User: Which surface of the flagellar protein FliJ from Peptostreptococcaceae does this 67-residue minibinder cover?

Target: MKYKFKLQKVLDIKEKMEESKKAEINSINIDIQNLNRELENLIRVREYKKYELTQTMQEGIPISLLRFEENLVTSIDIKICKVKEAIFLLEERLKEKMKEYSQLAKEKKALEKLKERDLQKFKEYEKKEEDKFIDQIVTFKTIASN

Starting binder: MSAEEKKKAIRDYRDKLINLGKDHDELLKKAKESKDPKEKEKLMKDAKEVSQIINVLIEMYLDLIAQ

In silico complex, binder last:
């Protein structure tokens, strides 16, 4: 094909940037999924410990054991809060990356449509030059026959 | 992108924007002169597409210059 798109290098760059942004989004989604699984596990452990502590308090326990168990629940609550915060920050980052990806896709699509229009104009120009050349041949034959 | 490639891209954006502007004007003129409602609708759709391409390329052109 003799057609060459003058902005092809820009289009190639936008395609690579779009692919890179998509990979970032996929990585963030995986991280959020993993943190949600950890959060579910932490909540399950906390609820089991709270239930276990309630049963033990009904039976009577030493003060030192009660303080130890309360410290464990507090540690779990702190970790739950930290995991929730990490999920929130990642979700905000995901929103930002999705906006960037949408802009890159828009730019890529505009360049692709421009390339398609340029190719169509190039084909139309080639056909006009071919028709013009054929008309010159026919005209010359007509004049030369007379 | 090298400095030479950037200069070439700036020139190519400008040339494409100028030609797209001419295309848009011609499409609107043909649509105004058309007596066929189907042809008029097609010309207006094409003019809208050209306008959308122009707007995005202007954004990309301005971003490139600001670098």
């Amino acid at each position: 094909m003799k057609y060459k798109f003058k902005l092809q290098k820009v289009l190639d760059i936008k395609e690579k940037m779009e692919e890179s942004k998509k990979a970032e989004i996929n990585s963030i989604n995986i991280d959020i999924q993993n943190l949600n699984r950890e959060l579910e596990n932490l909540i399950r452990v906390r609820e089991y410990k709270k239930y276990e502590l309630t049963q033990t308090m009904q039976e009577g326990i030493p003060i030192s054991l009660l303080r130890f168990e309360e410290n464990l629940v507090t540690s779990i609550d702190i970790k739950i809060c930290k995991v929730k915060e990490a999920i929130f920050l990642l979700e905000e980052r995901l929103k930002e990356k999705m906006k960037e990806y949408s802009q890159l896709a828009k730019e890529k699509k505009a360049l692709e449509k421009l390339k398609e229009r340029d190719l169509q104009k190039f084909k139309e120009y080639e056909k006009k030059e071919e028709d013009k050349f054929i008309d010159q041949i026919v005209t010359f034959k007509t004049i030369a026959s007379n | 992108m090298s400095a030479e490639e950037k200069k070439k891209a700036i020139r190519d954006y400008r040339d494409k924007l100028i030609n797209l502007g001419k295309d848009h004007d011609e499409l609107l003129k043909k649509a105004k002169e058309s007596k066929d409602p189907k042809e008029k609708e097609k010309l207006m759709k094409d003019a809208k597409e050209v306008s959308q391409i122009i707007n995005v390329l202007i954004e990309m052109y301005l971003d490139l210059i600001a670098q």

Advisor: Its two helices cover a nonpolar patch, including target Leu7, Val10, Ala110, Leu111 and Leu114, bordered by charged side chains, mostly basic. All structures and binding effects here are computed, so experiments might show something different.

User: Taking the best binder so far as the template, what does p.Asp12Leu do?

Advisor: Predicted binding is essentially unchanged, so the template stays. In the first helix, leucine keeps aspartate's contact with target Leu7 and adds Lys6, while binder Glu5 stops packing against target Lys9.

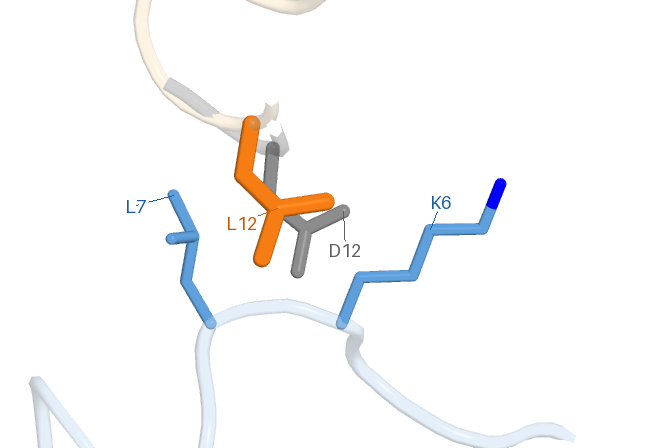
The p.Asp12Leu site with target Lys6 and Leu7, showing the old side chain in gray, the new in orange and target residues in blue. The close-ups each come from a single predicted structure, whose polar contacts are dashed; some don't hold up in repeat predictions, and the text doesn't count them.

User: What about p.Met1Leu + p.Leu20Phe + p.Glu59Arg?

Advisor: This mutant scores far below the template. Originally, binder Leu20 rests on target Leu114, Met1 grazes target Ile13, and Glu59 skims target Gln103 and Lys106. The mutant cannot be placed reliably. Phenylalanine might crowd the interface, or arginine repel the lysine, but neither effect is isolated.

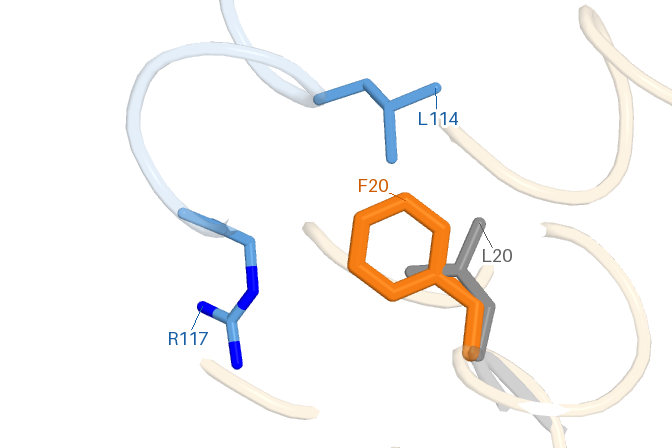
The p.Leu20Phe mutation beside target Leu114 and Arg117.

User: And p.Glu59Gln?

Advisor: It is predicted to improve binding and becomes the template. Glutamate in the second helix only brushes target Gln103 and Lys106, and neutral glutamine has no lasting partner, so the contacts do not explain the gain.

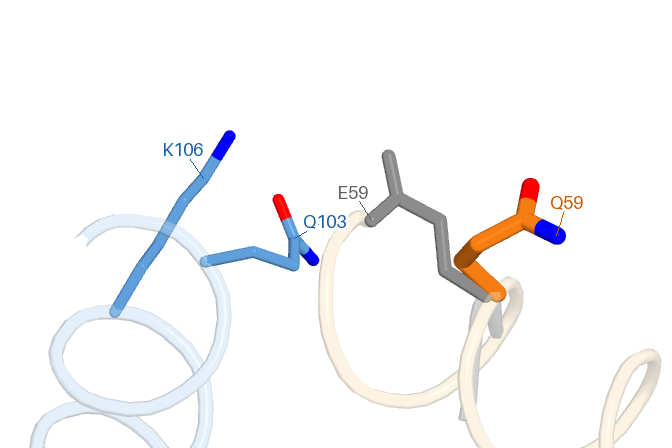
The p.Glu59Gln mutation with target Gln103 and Lys106.

User: How does p.Glu49Ser fare?

Advisor: The modelled interaction gets much weaker. Binder Glu49 lies against target Lys113, whereas the serine mutant has no dependable placement. A short, neutral side chain probably lacks the reach and charge that suit this basic edge.

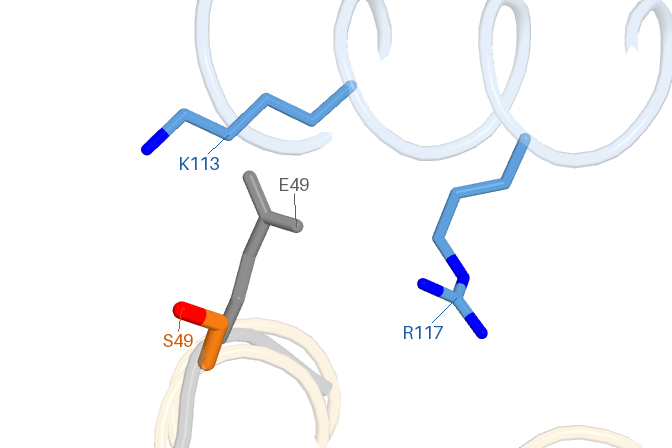
The p.Glu49Ser mutant overlaid on the template's pose, with target Lys113 and Arg117.

User: What happens next door with p.Val50Asp?

Advisor: It is predicted to bind far worse. Binder Val50 only grazes target Arg117, and with aspartate the binding arrangement becomes uncertain. Aspartate is a poor helix former and may disturb the binder's own packing.

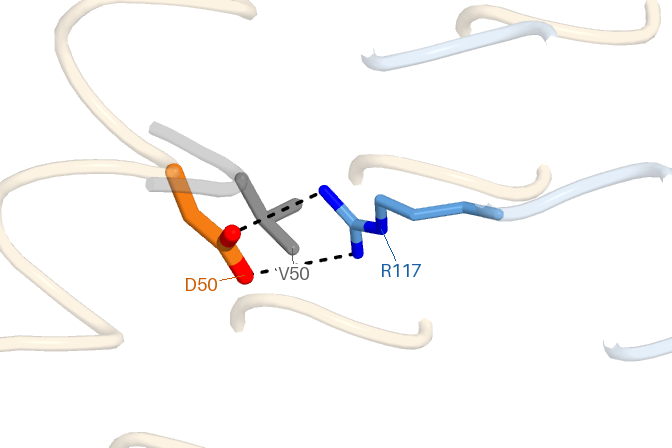
The p.Val50Asp mutation near target Arg117.

User: What does p.Lys16Phe do?

Advisor: The modelled interaction gets stronger, and this mutant becomes the template. In the first helix, Lys16 touches target Lys6 and Leu114 and forms a salt bridge with Asp118. Phenylalanine gives up the bridge but packs against those residues, plus target Phe5 and Leu7. Its ring plausibly covers this nonpolar patch better. Meanwhile, target Arg117 switches its salt bridge from binder Asp23 to Glu49.

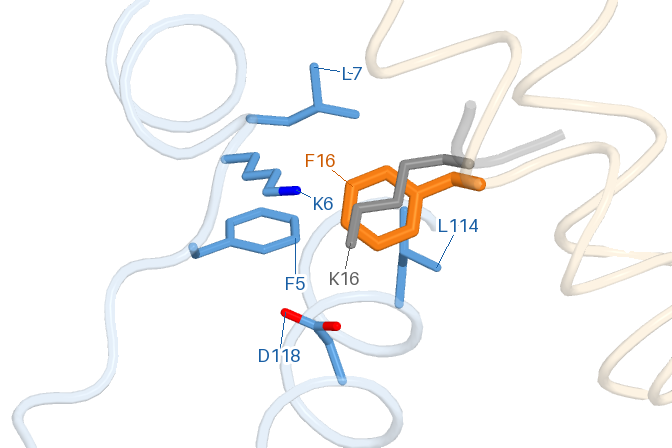
The p.Lys16Phe mutation among target Phe5, Lys6, Leu7, Leu114 and Asp118.

User: And p.Met60Lys?

Advisor: It is predicted to impair binding severely. Binder Met60, in the second helix, nestles against target Lys14, Glu107 and Leu111. Lysine holds no persistent contact, and the binder sits differently. A charge is probably costly where methionine's flexible, nonpolar chain fits.

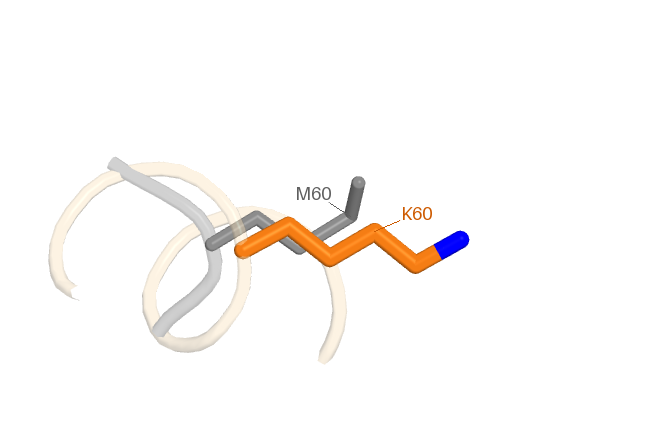
The p.Met60Lys site, with the old binder superimposed on the new pose.

User: How about p.Leu20His + p.Glu49Lys + p.Val56Tyr?

Advisor: The combination scores far below the template. Beforehand, binder Leu20 meets target Leu114, Glu49 touches target Lys113 and pairs with Arg117, and binder Val56 fits against target Lys106, Glu107 and Ala110. No trustworthy arrangement emerges afterward. Added polarity, charge reversal and extra bulk could each contribute.

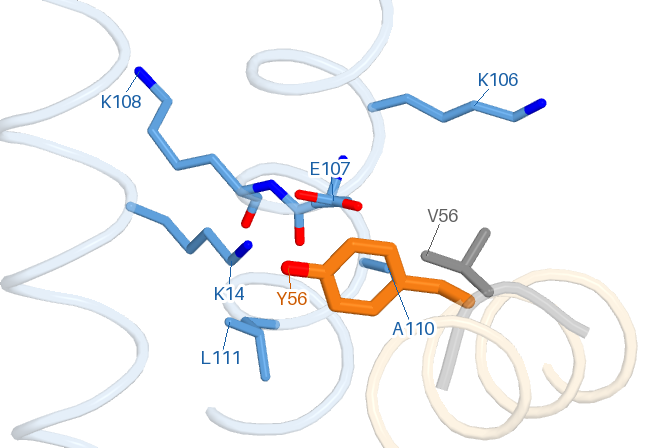
The p.Val56Tyr mutation overlaid on the template's pose, with target Lys14, Lys106, Glu107, Lys108, Ala110 and Leu111.

User: What of p.Phe16Trp + p.Leu20Asn + p.Glu49Ala?

Advisor: Predicted binding is much worse. The mutations replace binder Phe16 and Leu20, both against target Leu114, and remove the acid that pairs with target Arg117. The new complex is too uncertain to interpret, and tryptophan cannot be judged separately.

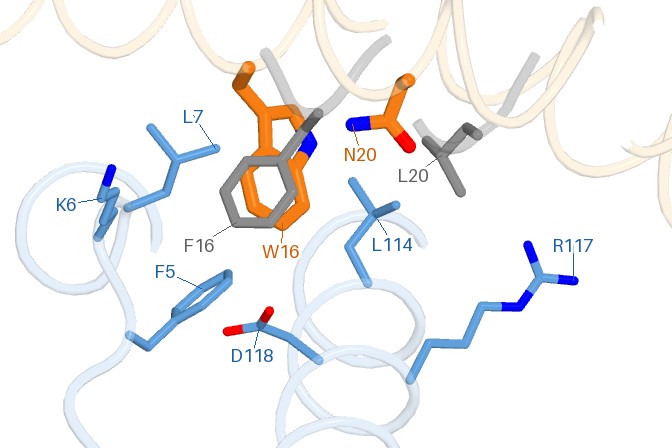
The p.Phe16Trp + p.Leu20Asn mutations with target Phe5, Lys6, Leu7, Leu114, Arg117 and Asp118.

User: And p.Lys45Ala?

Advisor: It scores level with the template and is not kept. Neither side chain at this second-helix position consistently reaches the target, which probably explains the indifference.

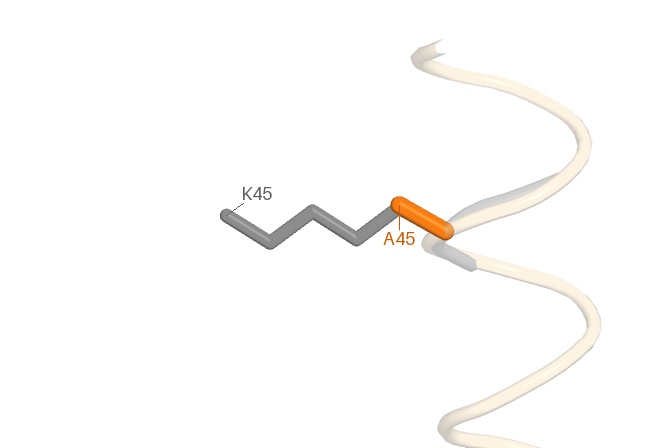
The p.Lys45Ala site, with no target residue near enough to draw.

User: How does p.Phe16Arg compare?

Advisor: The modelled interaction gets far weaker. Arginine still touches target Leu7 and Leu114 and forms a salt bridge with Asp118, but loses Phe5 and Lys6. As with the original lysine, charge pairing seems worth less here than phenylalanine's broad packing.

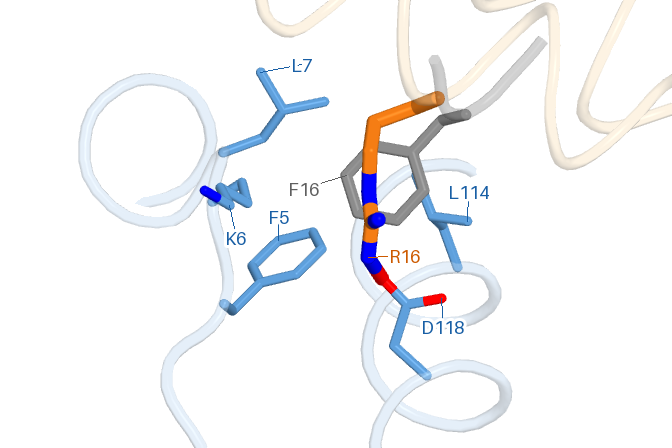
The p.Phe16Arg mutation among target Phe5, Lys6, Leu7, Leu114 and Asp118.

User: What does p.Tyr13Ile change?

Advisor: Predicted binding holds about steady, and the template stays. Both side chains contact target Leu7, suggesting that this packing needs no ring. Elsewhere, binder Met1 gains target Ile13, binder Ile53 gains target Leu114, and binder Asp23 pairs with target Arg117 again, while binder Met60 loses target Glu107.

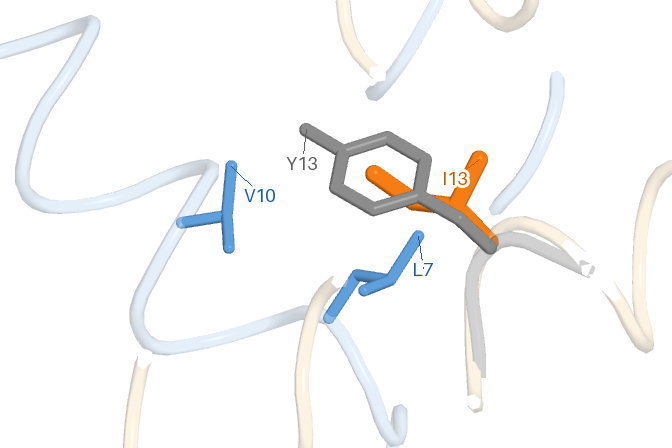
The p.Tyr13Ile mutation beside target Leu7 and Val10.

User: And p.Lys8Gln?

Advisor: It scores about the same and is not carried forward. Binder Lys8, in the first helix, only skims target Lys6, and glutamine finds no regular partner, so little appears to be at stake.

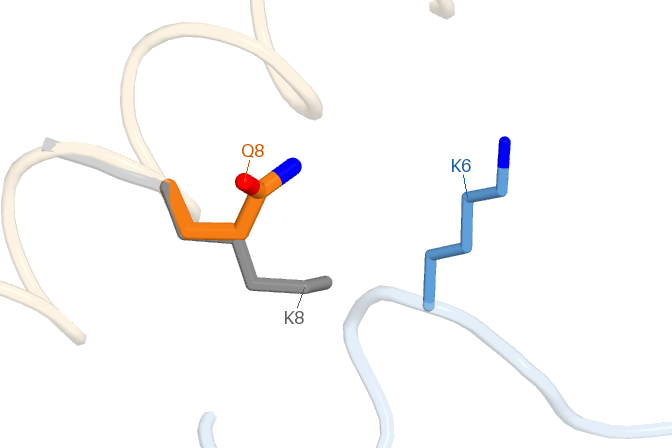
The p.Lys8Gln mutation near target Lys6.

User: What happens with p.Tyr13Phe + p.Leu17Ile + p.Gln59Glu?

Advisor: This mutant is predicted to bind better and becomes the template. Binder Phe13 keeps tyrosine's contact with target Leu7 and adds Val10. Position 17 has no sustained target contact before or after. Unlike glutamine, the restored Glu59 hydrogen-bonds to target Gln103 and forms a salt bridge with Lys106. Binder Met1 also gains target Ile13. No single mutation can take the credit, especially as glutamine scores above glutamate in the starting binder.

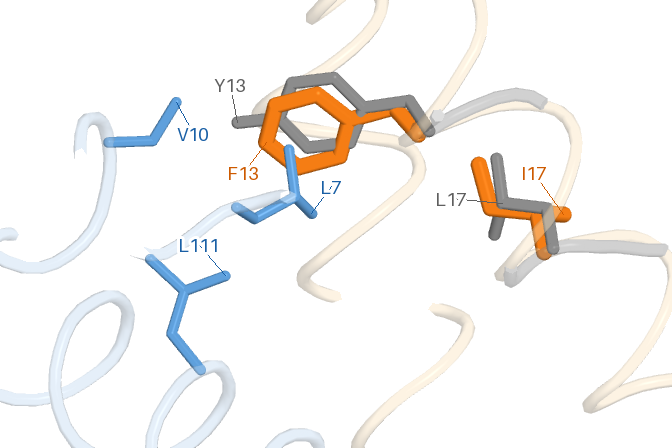
The p.Tyr13Phe + p.Leu17Ile mutations with target Leu7, Val10 and Leu111.

User: How does p.Met60Gln fare?

Advisor: It is predicted to impair binding greatly. Methionine sits against target Lys14, Glu107 and Leu111, while the mutant has no convincing placement. Glutamine is similar in length and uncharged, so together with the lysine result this suggests that polarity itself is unwelcome.

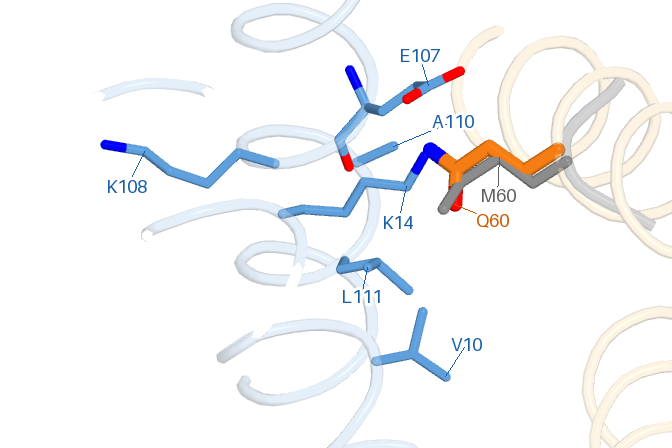
The p.Met60Gln mutant overlaid on the template's pose, with target Val10, Lys14, Glu107, Lys108, Ala110 and Leu111.

User: And p.Glu49Trp + p.Leu57Tyr + p.Asp63Asn?

Advisor: It scores far below the template. Before these second-helix mutations, Glu49 forms a salt bridge with target Lys113, Leu57 rests on target Leu114, and Asp63 lies near the similarly charged target Glu107. The mutant's position is unresolved. Losing the bridge or adding bulky rings may outweigh any relief of repulsion.

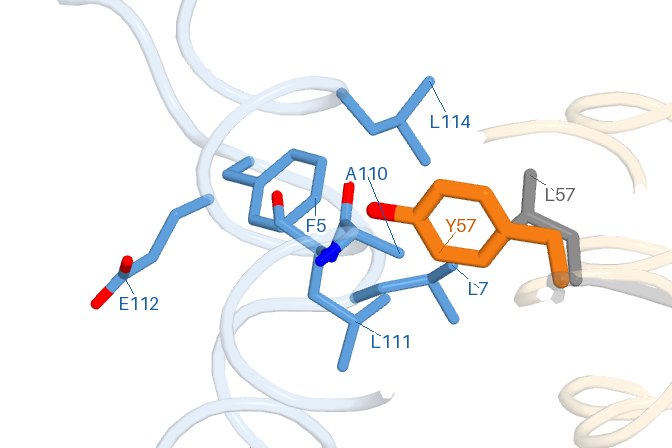
The p.Leu57Tyr mutation overlaid on the template's pose, with target Phe5, Leu7, Ala110, Leu111, Glu112 and Leu114.

User: Which design comes out best overall?

Advisor: The one carrying p.Tyr13Phe + p.Lys16Phe + p.Leu17Ile, with position 59 back at glutamate. It is predicted to bind far better than the starting binder, and its interface is modelled with confidence.

Final binder: MSAEEKKKAIRDFRDFIINLGKDHDELLKKAKESKDPKEKEKLMKDAKEVSQIINVLIEMYLDLIAQ

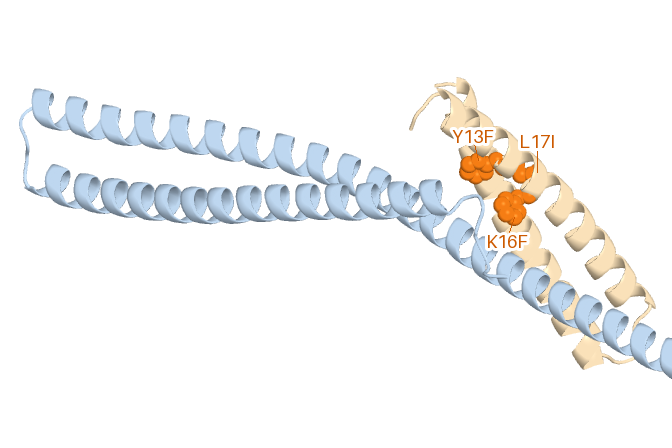
The whole final complex, with the target pale blue, the binder pale orange and side chains that differ from the start as orange spheres.

User: What does this target want from a binder?

Advisor: The predictions favor a nonpolar center with acidic edges. The clearest preferences are binder Phe16, spanning target Phe5, Leu7 and Leu114, and binder Met60, against target Leu111. Position 13 accepts an aromatic or branched nonpolar side chain. Binder Leu20, Ile53, Val56 and Leu57 complete the packing, though none is tested alone.

At the edges, the predictions favor binder Glu49 near target Lys113 and Arg117. Binder Glu5, Asp23 and Glu59 pair with target Lys9, Lys121 and Lys106, respectively, though the evidence on Glu59 is mixed. Avoid basic residues at binder position 16, polar ones at 60, serine at 49 and aspartate at 50. Be cautious with rings at 20, 56 and 57, which appear only in combinations predicted to bind far worse.